# Sequential substitutions in a nanobody against the *Paucidesulfovibrio* molybdate transport regulator

The binder covers a largely helical surface of the target, where greasy and aromatic patches lie among many charged side chains. The target is the molybdate transport system regulatory protein from *Paucidesulfovibrio*, and the binder is a nanobody. Every structure and every binding outcome below comes from computation; none has been measured.

Target sequence: MNEERTRLKMRMWLELKDEGALFGPGTMYMLQLIDELGSLNKAAAELGMSYRRAWGRLQEAETRIGRELVEHVRGRKGYRLTPFGREALEAWRRWQNEVEEFARQRARELFPEGLRPQT

Starting nanobody: QVQLVESGGGLVQAGGSLRLSCAASGADVNFVRMTWFRQAPGKEREFVAAVNVRTGRLTYLPSVKGRFTISRDNAKNTVYLQMSSLKPEDTAVYYCGGPEYDGEDDGYFRLYWGQGTQVTVSS

Co-folded model of the target and the binder:
């Protein structure tokens, strides 16, 4: 049997009514980095963007959602995820994994041999 | 299929050293960052160290800085964690991971994780 050479990739995001992608890969990766590094400034550096741009993107997302995703650490200059922000990040990770697995399974069932994505 | 495989774990006495390796196999994936995490029984997974693939920037959990060194083989998507001056508190399953990210807000972001390798530090 020939080795399978295709790979499934999917783009996913949540959209708030008449606005474009708000809660998608870029925001999720920023939250992941804040969770790891404890600092918006360090997360911004990892993304190759200025602190002000990173802060602006978070503020816009939080304003549109009506909930805080990150919060200052009391007595420090660092940041951490709020409980809501952590729940959102964990939900995204689960959602993406489950959707991609289902999509991969269906693609393997529907496409002819040679076009089926790798398991 | 992308697989990350950790190796190099084991039992070591306090003050000892171990070198962990993590190799990617399967389809080519362009990781933007390679990371070590650890998880002790009953605790949440904890960031340990990372290397930014593009810039070479290294980041460490404060409690391991000076004791652990992350490094990367740029040609093969392989990352290492050299651990020295090990303490019982370092006992955990160590996982290698990394994001694939295309830099777009509405693009693609996925975290890959290995199966982990056990590190046990006895007193």

Residues are numbered sequentially along each chain, not by an antibody scheme. On the target, one helical patch includes Tyr29, Leu33, Glu36 and Leu37; Glu46 and Leu47 lie nearby, a long helix presents Arg93, Gln96, Asn97 and Glu100, and a loop carries Arg7, Lys9 and Met10. The binder meets them with all three CDRs, CDR3 above all. Each step is compared with the template, the best design so far.

## Step 1: Asp105→Pro

Binder Asp105, in CDR3, forms a salt bridge with target Arg57 and a backbone-to-backbone hydrogen bond with Gly26. If Asp105→Pro is engineered into this binder, the target is predicted to find it a nearly unchanged partner, and the template stays. Pro105 keeps the backbone bond but loses the salt bridge, while binder Asn52 gains packing against Glu46. The lost charge pair may contribute little here.

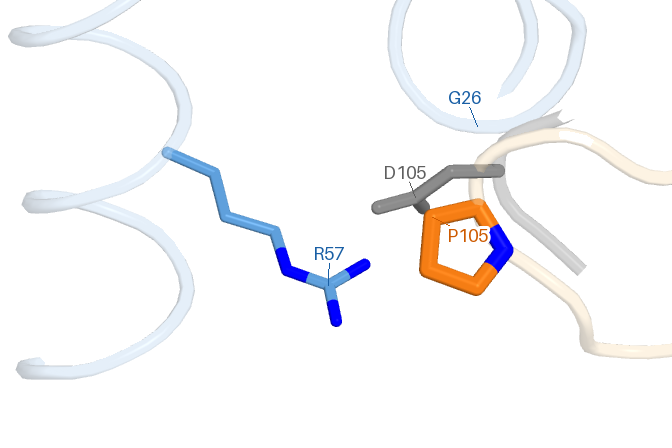
Binder Asp105→Pro near target Gly26 and Arg57, with the old side chain gray, the new one orange and target residues blue. The close-ups each come from a single predicted structure, whose polar contacts are dashed; some don't hold up in repeat predictions, and the text doesn't count them.

## Step 2: Pro99→Ala + Phe109→Tyr

Both residues are in CDR3. Pro99 rests on target Tyr29; Phe109 packs against Pro25, Met28, Tyr29 and Gln32, and its backbone hydrogen-bonds to Gln96. Binding to the target is what is examined for this double variant, and the predicted result is a loss relative to the template, which is kept. The model gives no reliable placement for either new residue. The added hydroxyl of tyrosine may suit a greasy contact poorly, but the pair is not separated.

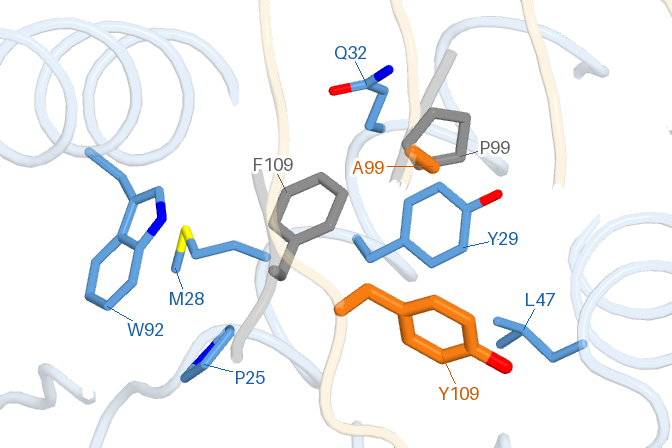
Binder Phe109→Tyr and Pro99→Ala, with target Pro25, Met28, Tyr29, Gln32, Leu47 and Trp92.

## Step 3: Thr59→Leu

Thr59, in CDR2, packs against target Leu37. Introducing Thr59→Leu is expected to lower binding to the target, so the template stands. No dependable pose emerges to show new contacts. Leucine is greasier, which might seem to suit Leu37, but it is also larger, and crowding is a possible reason.

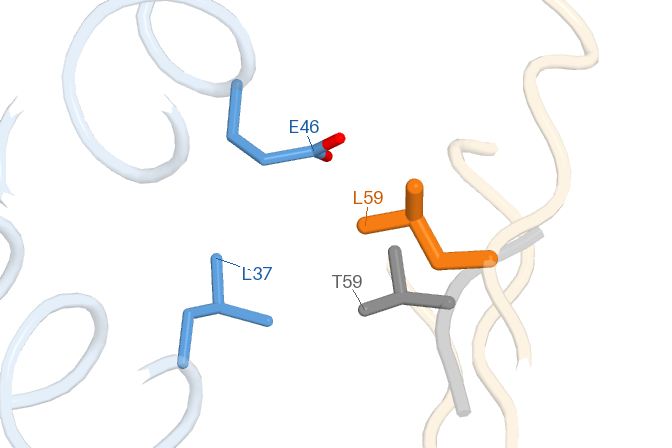
Binder Thr59→Leu beside target Leu37 and Glu46.

## Step 4: Tyr101→His + Gly107→Gln + Leu111→Ile

All three sit in CDR3. Tyr101 packs on target Pro25, Gly26 and Tyr29; Gly107 only grazes Arg11, Met12 and Pro25; Leu111 lies against Gln32 and Arg93. The triple substitution probably impairs binding, by a large predicted margin, and is dropped. The new residues cannot be placed with confidence. Histidine's smaller, more polar ring may serve the greasy contact less well, though the three effects cannot be divided.

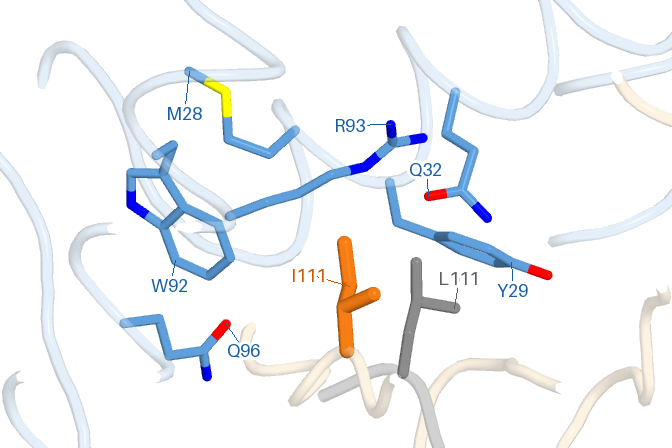
Binder Leu111→Ile, with target Met28, Tyr29, Gln32, Trp92, Arg93 and Gln96.

## Step 5: Arg54→Lys + Pro99→Ala

Arg54, in CDR2, has no steady contact with the target; Pro99, in CDR3, packs on target Tyr29. Consider the two changes together. Relative to the template, the predicted affinity of this binder for the target is raised, and both are carried forward. Ala99 still rests on Tyr29, and Lys54 remains without a steady contact. Thr59 loses its packing on Leu37 and Arg110 its packing on Glu100, so the contacts do not explain the gain.

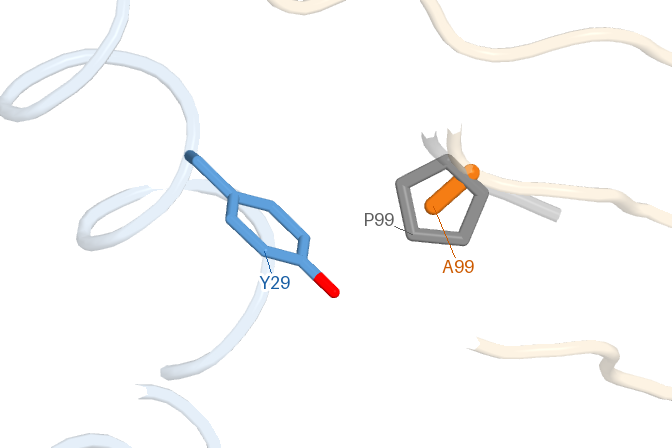
Binder Pro99→Ala beside target Tyr29.

## Step 6: Arg33→Ser + Tyr101→Phe

Arg33, in CDR1, packs on target Leu33 and forms salt bridges with Glu36 and Glu46. Tyr101, in CDR3, packs on Gly26 and Tyr29. The double variant is predicted to lose affinity, and the template is retained. Ser33 merely brushes Tyr29, whereas Phe101 adds contacts with Pro25 and Leu47. Several neighbors also gain contacts, including Thr35 with Glu36. Losing a positive charge opposite two glutamates is the likelier cause, though not an isolated one.

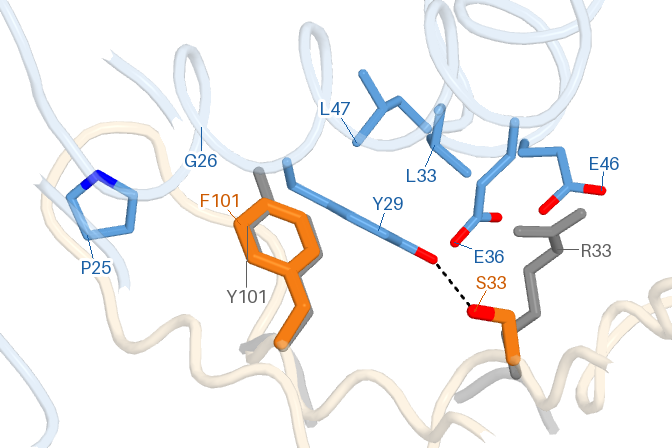
Binder Tyr101→Phe and Arg33→Ser, with target Pro25, Gly26, Tyr29, Leu33, Glu36, Glu46 and Leu47.

## Step 7: Phe109→Trp

In the template, Phe109 of CDR3 packs on target Pro25, Met28, Tyr29 and Gln32, with a backbone hydrogen bond to Gln96. If Phe109→Trp is engineered into this binder, the target is predicted to find it a much looser partner; Phe109 stays. Trp109 touches Pro25, Gly26, Tyr29 and Leu47 but gives up Met28, Gln32 and the Gln96 bond. New salt bridges, Glu44 to Arg86 and Asp102 to Lys9, do not rescue the prediction. The larger ring may simply fit poorly.

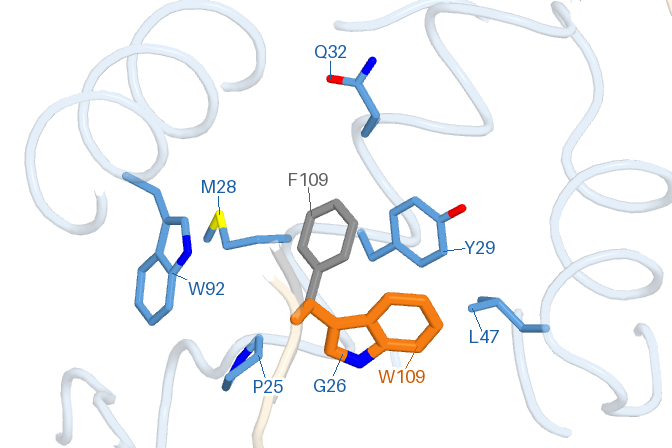
Binder Phe109→Trp, with target Pro25, Gly26, Met28, Tyr29, Gln32, Leu47 and Trp92.

## Step 8: Phe109→Ala

The same phenylalanine, with the same contacts, is now cut back to a methyl group. Binding to the target is what is examined for the Phe109→Ala variant, and the predicted result is a gain over the template, so Ala109 is carried forward. It keeps packing on Pro25 and the backbone bond to Gln96. Nearby, Thr59 regains Leu37, Tyr108 hydrogen-bonds to Arg7, and Arg110 packs on Glu100. Less bulk may let the surrounding side chains settle better.

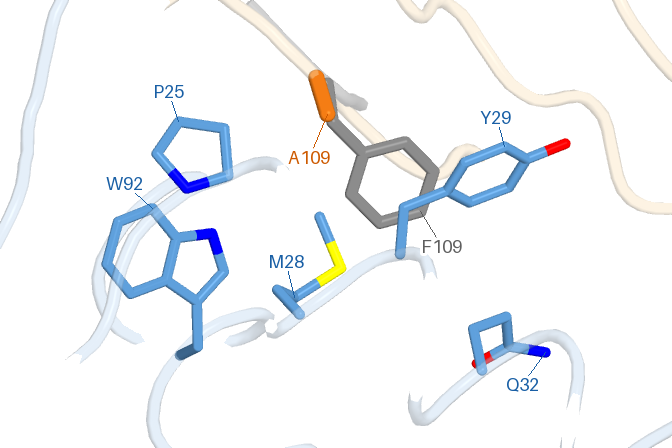
Binder Phe109→Ala, with target Pro25, Met28, Tyr29, Gln32 and Trp92.

## Step 9: Arg57→His + Leu111→Ala

Binder Arg57, in CDR2, forms a salt bridge with target Glu46. Leu111, in CDR3, packs on Met28, Tyr29, Gln32 and Arg93. Introducing both changes is expected to lower binding to the target, and neither is kept. His57 has no steady contact and Ala111 scarcely reaches Gln32. Lost greasy surface at 111 and lost charge pairing at 57 could each contribute.

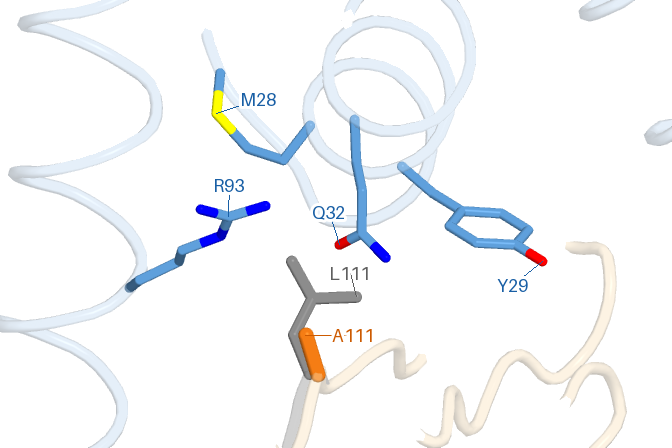
Binder Leu111→Ala, with target Met28, Tyr29, Gln32 and Arg93.

## Step 10: Lys54→Arg + Leu58→Thr + Asp105→Pro

Lys54 and Leu58, in CDR2, have no steady target contacts; Asp105, in CDR3, holds its backbone bond to Gly26. This combination probably makes almost no difference to predicted binding, and the template is unchanged. Arg54 and Thr58 still touch nothing steadily. Pro105 now packs on target Arg57 instead of bonding to Gly26, and Tyr108 gains packing on Glu100. These modest exchanges may offset one another.

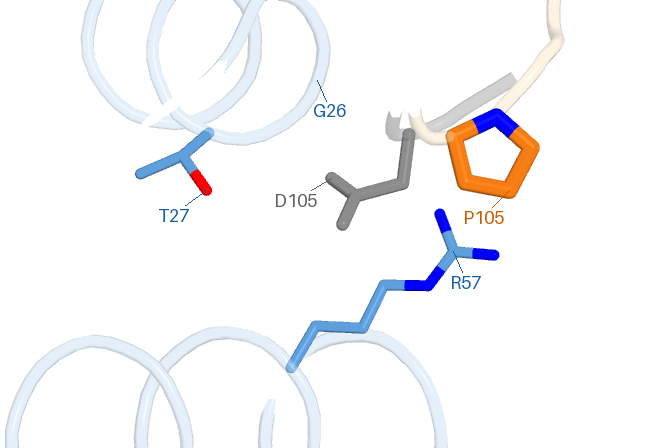
Binder Asp105→Pro, with target Gly26, Thr27 and Arg57.

## Step 11: Arg110→Ile

Arg110, in CDR3, forms a salt bridge with target Glu100, hydrogen-bonds to Asn97 and packs on Gln96 and Glu100, despite the like charge of Arg7 nearby. Consider Arg110→Ile. Relative to the template, the predicted affinity of this binder for the target is greatly lowered, and Arg110 is kept. Ile110 has no trustworthy pose. Isoleucine can neither pair with Glu100 nor hydrogen-bond to Asn97 through its side chain, a likely reason.

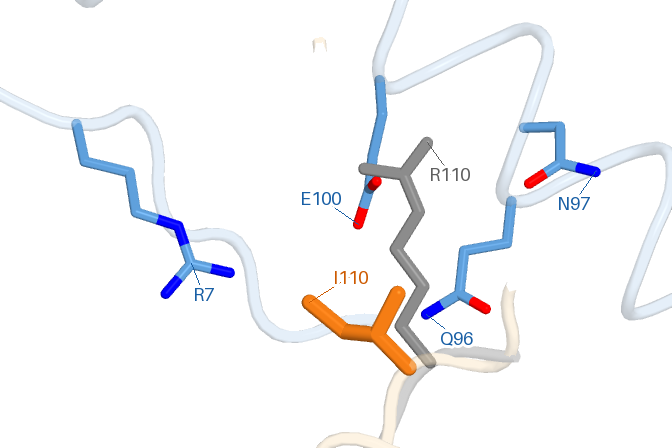
Binder Arg110→Ile, with target Arg7, Gln96, Asn97 and Glu100.

## Step 12: Tyr101→Asn + Asp105→Trp + Arg110→Ile

All three are CDR3 positions. Tyr101 packs on target Gly26, Tyr29 and Leu47; Asp105 shares its backbone bond with Gly26; Arg110 has the polar contacts of the previous step. The triple variant loses much affinity in the prediction and is set aside. None of the new side chains is placed reliably. The loss of Arg110's charge could account for much of this, leaving the other two changes unresolved.

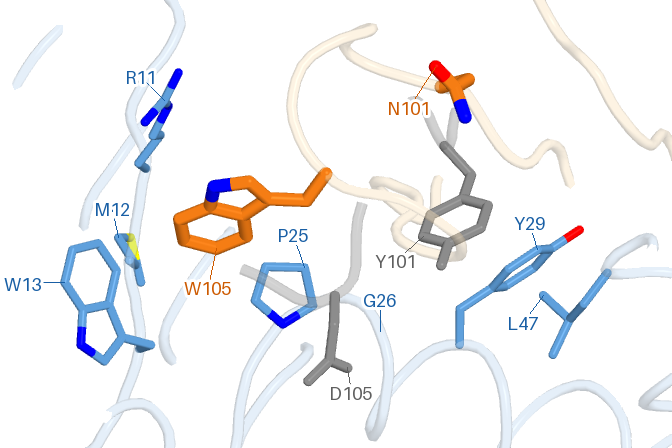
Binder Asp105→Trp and Tyr101→Asn, laid onto the earlier design's pose, with target Arg11, Met12, Trp13, Pro25, Gly26, Tyr29 and Leu47.

## Step 13: Arg33→Tyr

Arg33, in CDR1, still packs on target Leu33 and bridges to Glu36 and Glu46. If Arg33→Tyr is engineered into this binder, the target is predicted to find it a much looser partner, and the arginine remains. Tyr33 has no confident placement. Tyrosine offers an aromatic ring but no positive charge for the two glutamates, which probably matters here.

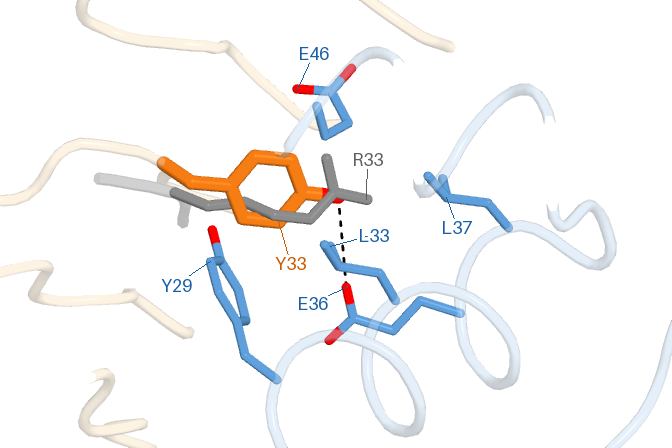
Binder Arg33→Tyr, with target Tyr29, Leu33, Glu36, Leu37 and Glu46.

## Step 14: Asn52→Arg + Ala99→Arg

Asn52, in CDR2, hydrogen-bonds to target Glu46; Ala99, in CDR3, packs on Tyr29. Binding to the target is what is examined for this double variant, and the predicted result is a large loss relative to the template, which stays in place. Neither arginine can be positioned with confidence. An arginine near Glu46 has a favorable charge, so the added bulk at one or both sites is a more plausible problem.

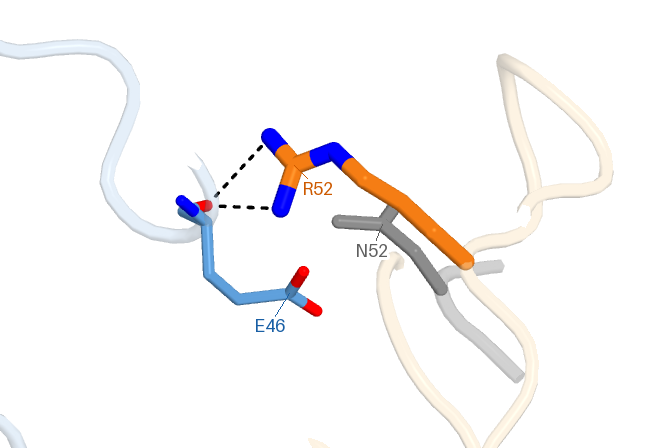
Binder Asn52→Arg beside target Glu46.

## Step 15: Tyr108→Val

Tyr108, in CDR3, hydrogen-bonds to target Arg7 and Glu100 and packs on Lys9 and Met10. Introducing Tyr108→Val is expected to lower binding to the target sharply, so Tyr108 is kept. The model finds no secure pose for Val108. Valine lacks both the hydroxyl and the broad ring, and so probably cannot replace these mixed contacts.

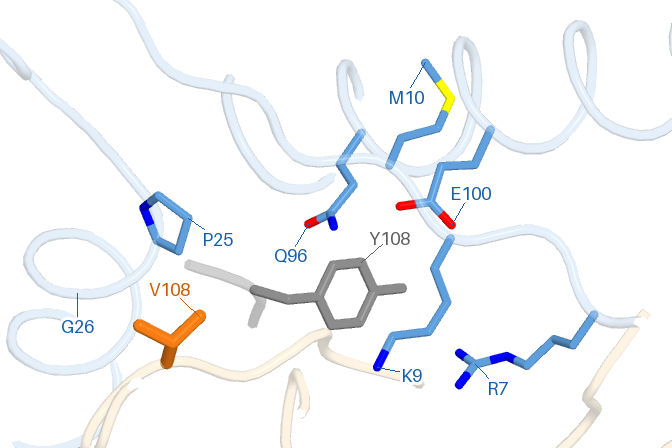
Binder Tyr108→Val, laid onto the earlier design's pose, with target Arg7, Lys9, Met10, Pro25, Gly26, Gln96 and Glu100.

## Step 16: Leu58→Thr + Glu104→Asp + Asp105→Pro

Leu58, in CDR2, has no steady contact. In CDR3, Glu104 just grazes target Gly26, and Asp105 makes its backbone bond there. The triple substitution is predicted to strengthen binding, and all three changes are carried forward. Pro105 keeps the Gly26 bond and packs on Met49. Tyr101 hydrogen-bonds to the backbone of Leu47, and Asp106 forms a salt bridge with target Arg57, while binder Arg57 releases Glu46. The new contacts may outweigh that loss, but no single change can be credited.

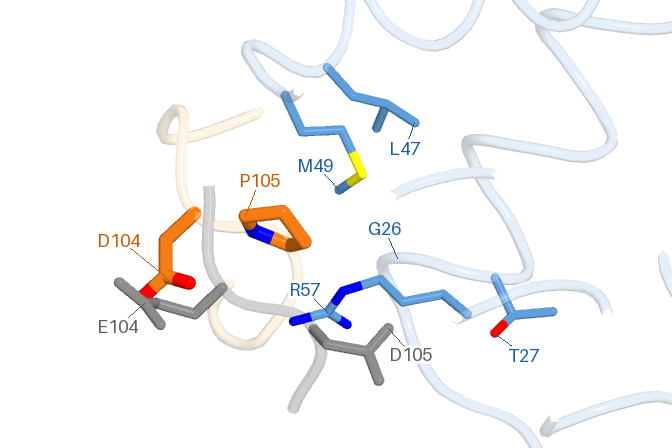
Binder Asp105→Pro and Glu104→Asp, with target Gly26, Thr27, Leu47, Met49 and Arg57.

## Step 17: Asp28→Glu + Tyr101→Phe + Gly103→Pro

Asp28, in CDR1, skims target Gln118. In CDR3, Tyr101 packs on Tyr29 and Leu47 and hydrogen-bonds to the Leu47 backbone, while Gly103 lightly touches Leu47. Consider the three together. Relative to the template, the predicted affinity of this binder for the target is greatly lowered, and none is adopted. Phe101 retains the packing but, lacking a hydroxyl, loses the hydrogen bond. Pro105 also loses its bond to Gly26, and Arg45 its salt bridge with Glu90. The shares of blame remain unclear.

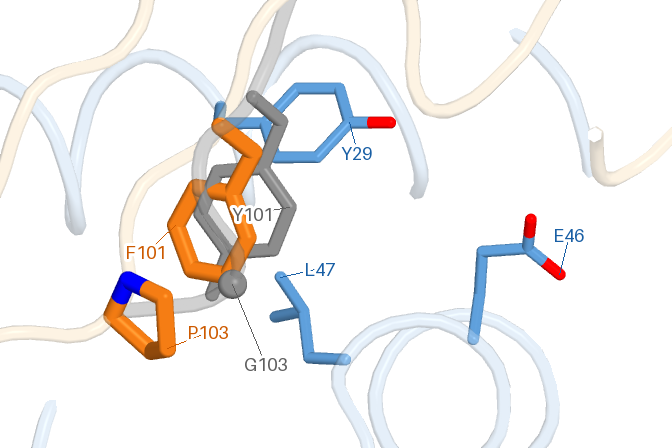
Binder Tyr101→Phe and Gly103→Pro, with target Tyr29, Glu46 and Leu47.

## Step 18: Tyr101→Ala + Gly107→Asp + Leu111→Val

These are CDR3 positions again. Tyr101 has the contacts just described, Gly107 grazes target Arg11 and Pro25, and Leu111 packs on Met28, Tyr29, Gln32 and Arg93, with a backbone hydrogen bond to Asn97. The triple variant loses much affinity in the prediction, and the template stands. No new residue has a reliable pose. Shrinking two greasy contacts at once is a reasonable explanation, though not a proven one.

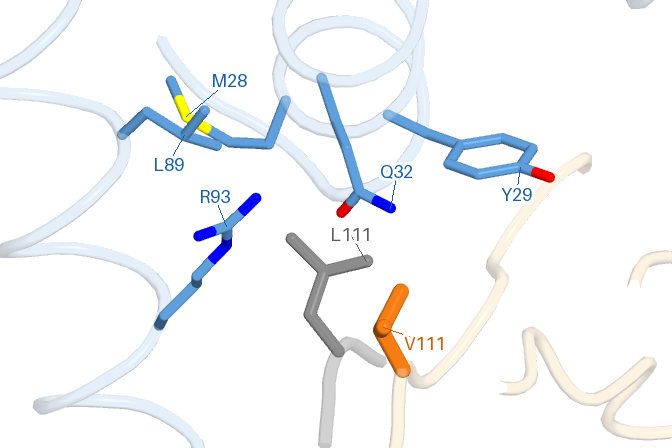
Binder Leu111→Val, with target Met28, Tyr29, Gln32, Leu89 and Arg93.

## The final design and what this target wants

The best design is the template from step 16. It carries Arg54→Lys, Leu58→Thr, Pro99→Ala, Glu104→Asp, Asp105→Pro and Phe109→Ala, and is predicted to bind far better than the starting nanobody.

Final nanobody: QVQLVESGGGLVQAGGSLRLSCAASGADVNFVRMTWFRQAPGKEREFVAAVNVKTGRTTYLPSVKGRFTISRDNAKNTVYLQMSSLKPEDTAVYYCGGAEYDGDPDGYARLYWGQGTQVTVSS

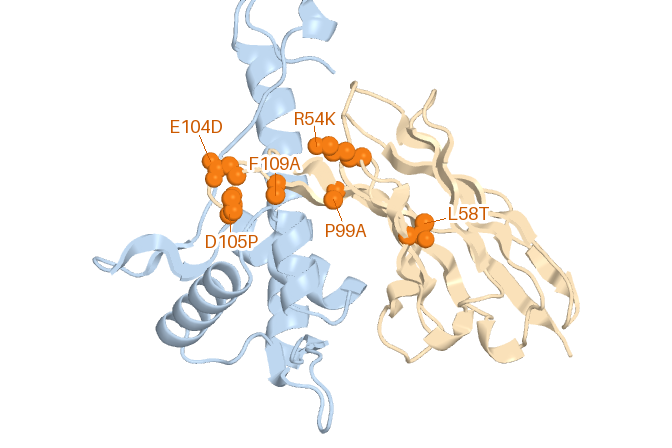
The whole final complex, with the target pale blue, the binder pale orange and the side chains that differ from the start shown as orange spheres.

The predictions favor positive charge where the target is acidic: Arg33 facing Glu36 and Glu46, and Arg110 facing Glu100, with Asn97 beside it. Replacing either alone is predicted to be costly. Tyr108 should keep both its ring and its hydroxyl, which serve Arg7, Lys9, Met10 and Glu100. At position 59, threonine is preferred to leucine.

Tyr101 and Leu111 appear to want their original side chains, against Tyr29 and Leu47 and against Met28, Tyr29, Gln32 and Arg93 respectively. Every replacement tried there fared worse in the predictions, but always alongside other changes. Position 109 favors small alanine over phenylalanine, and tryptophan is strongly disfavored. Alanine is tolerated at 99, whereas arginine there is suspect, having been tried only with Asn52→Arg. Proline at 105 is acceptable, and its benefit seems to depend on the accompanying changes. What to avoid, then, is losing charge opposite the glutamates, trimming the Tyr108 contact, or adding bulk at positions 59 and 109.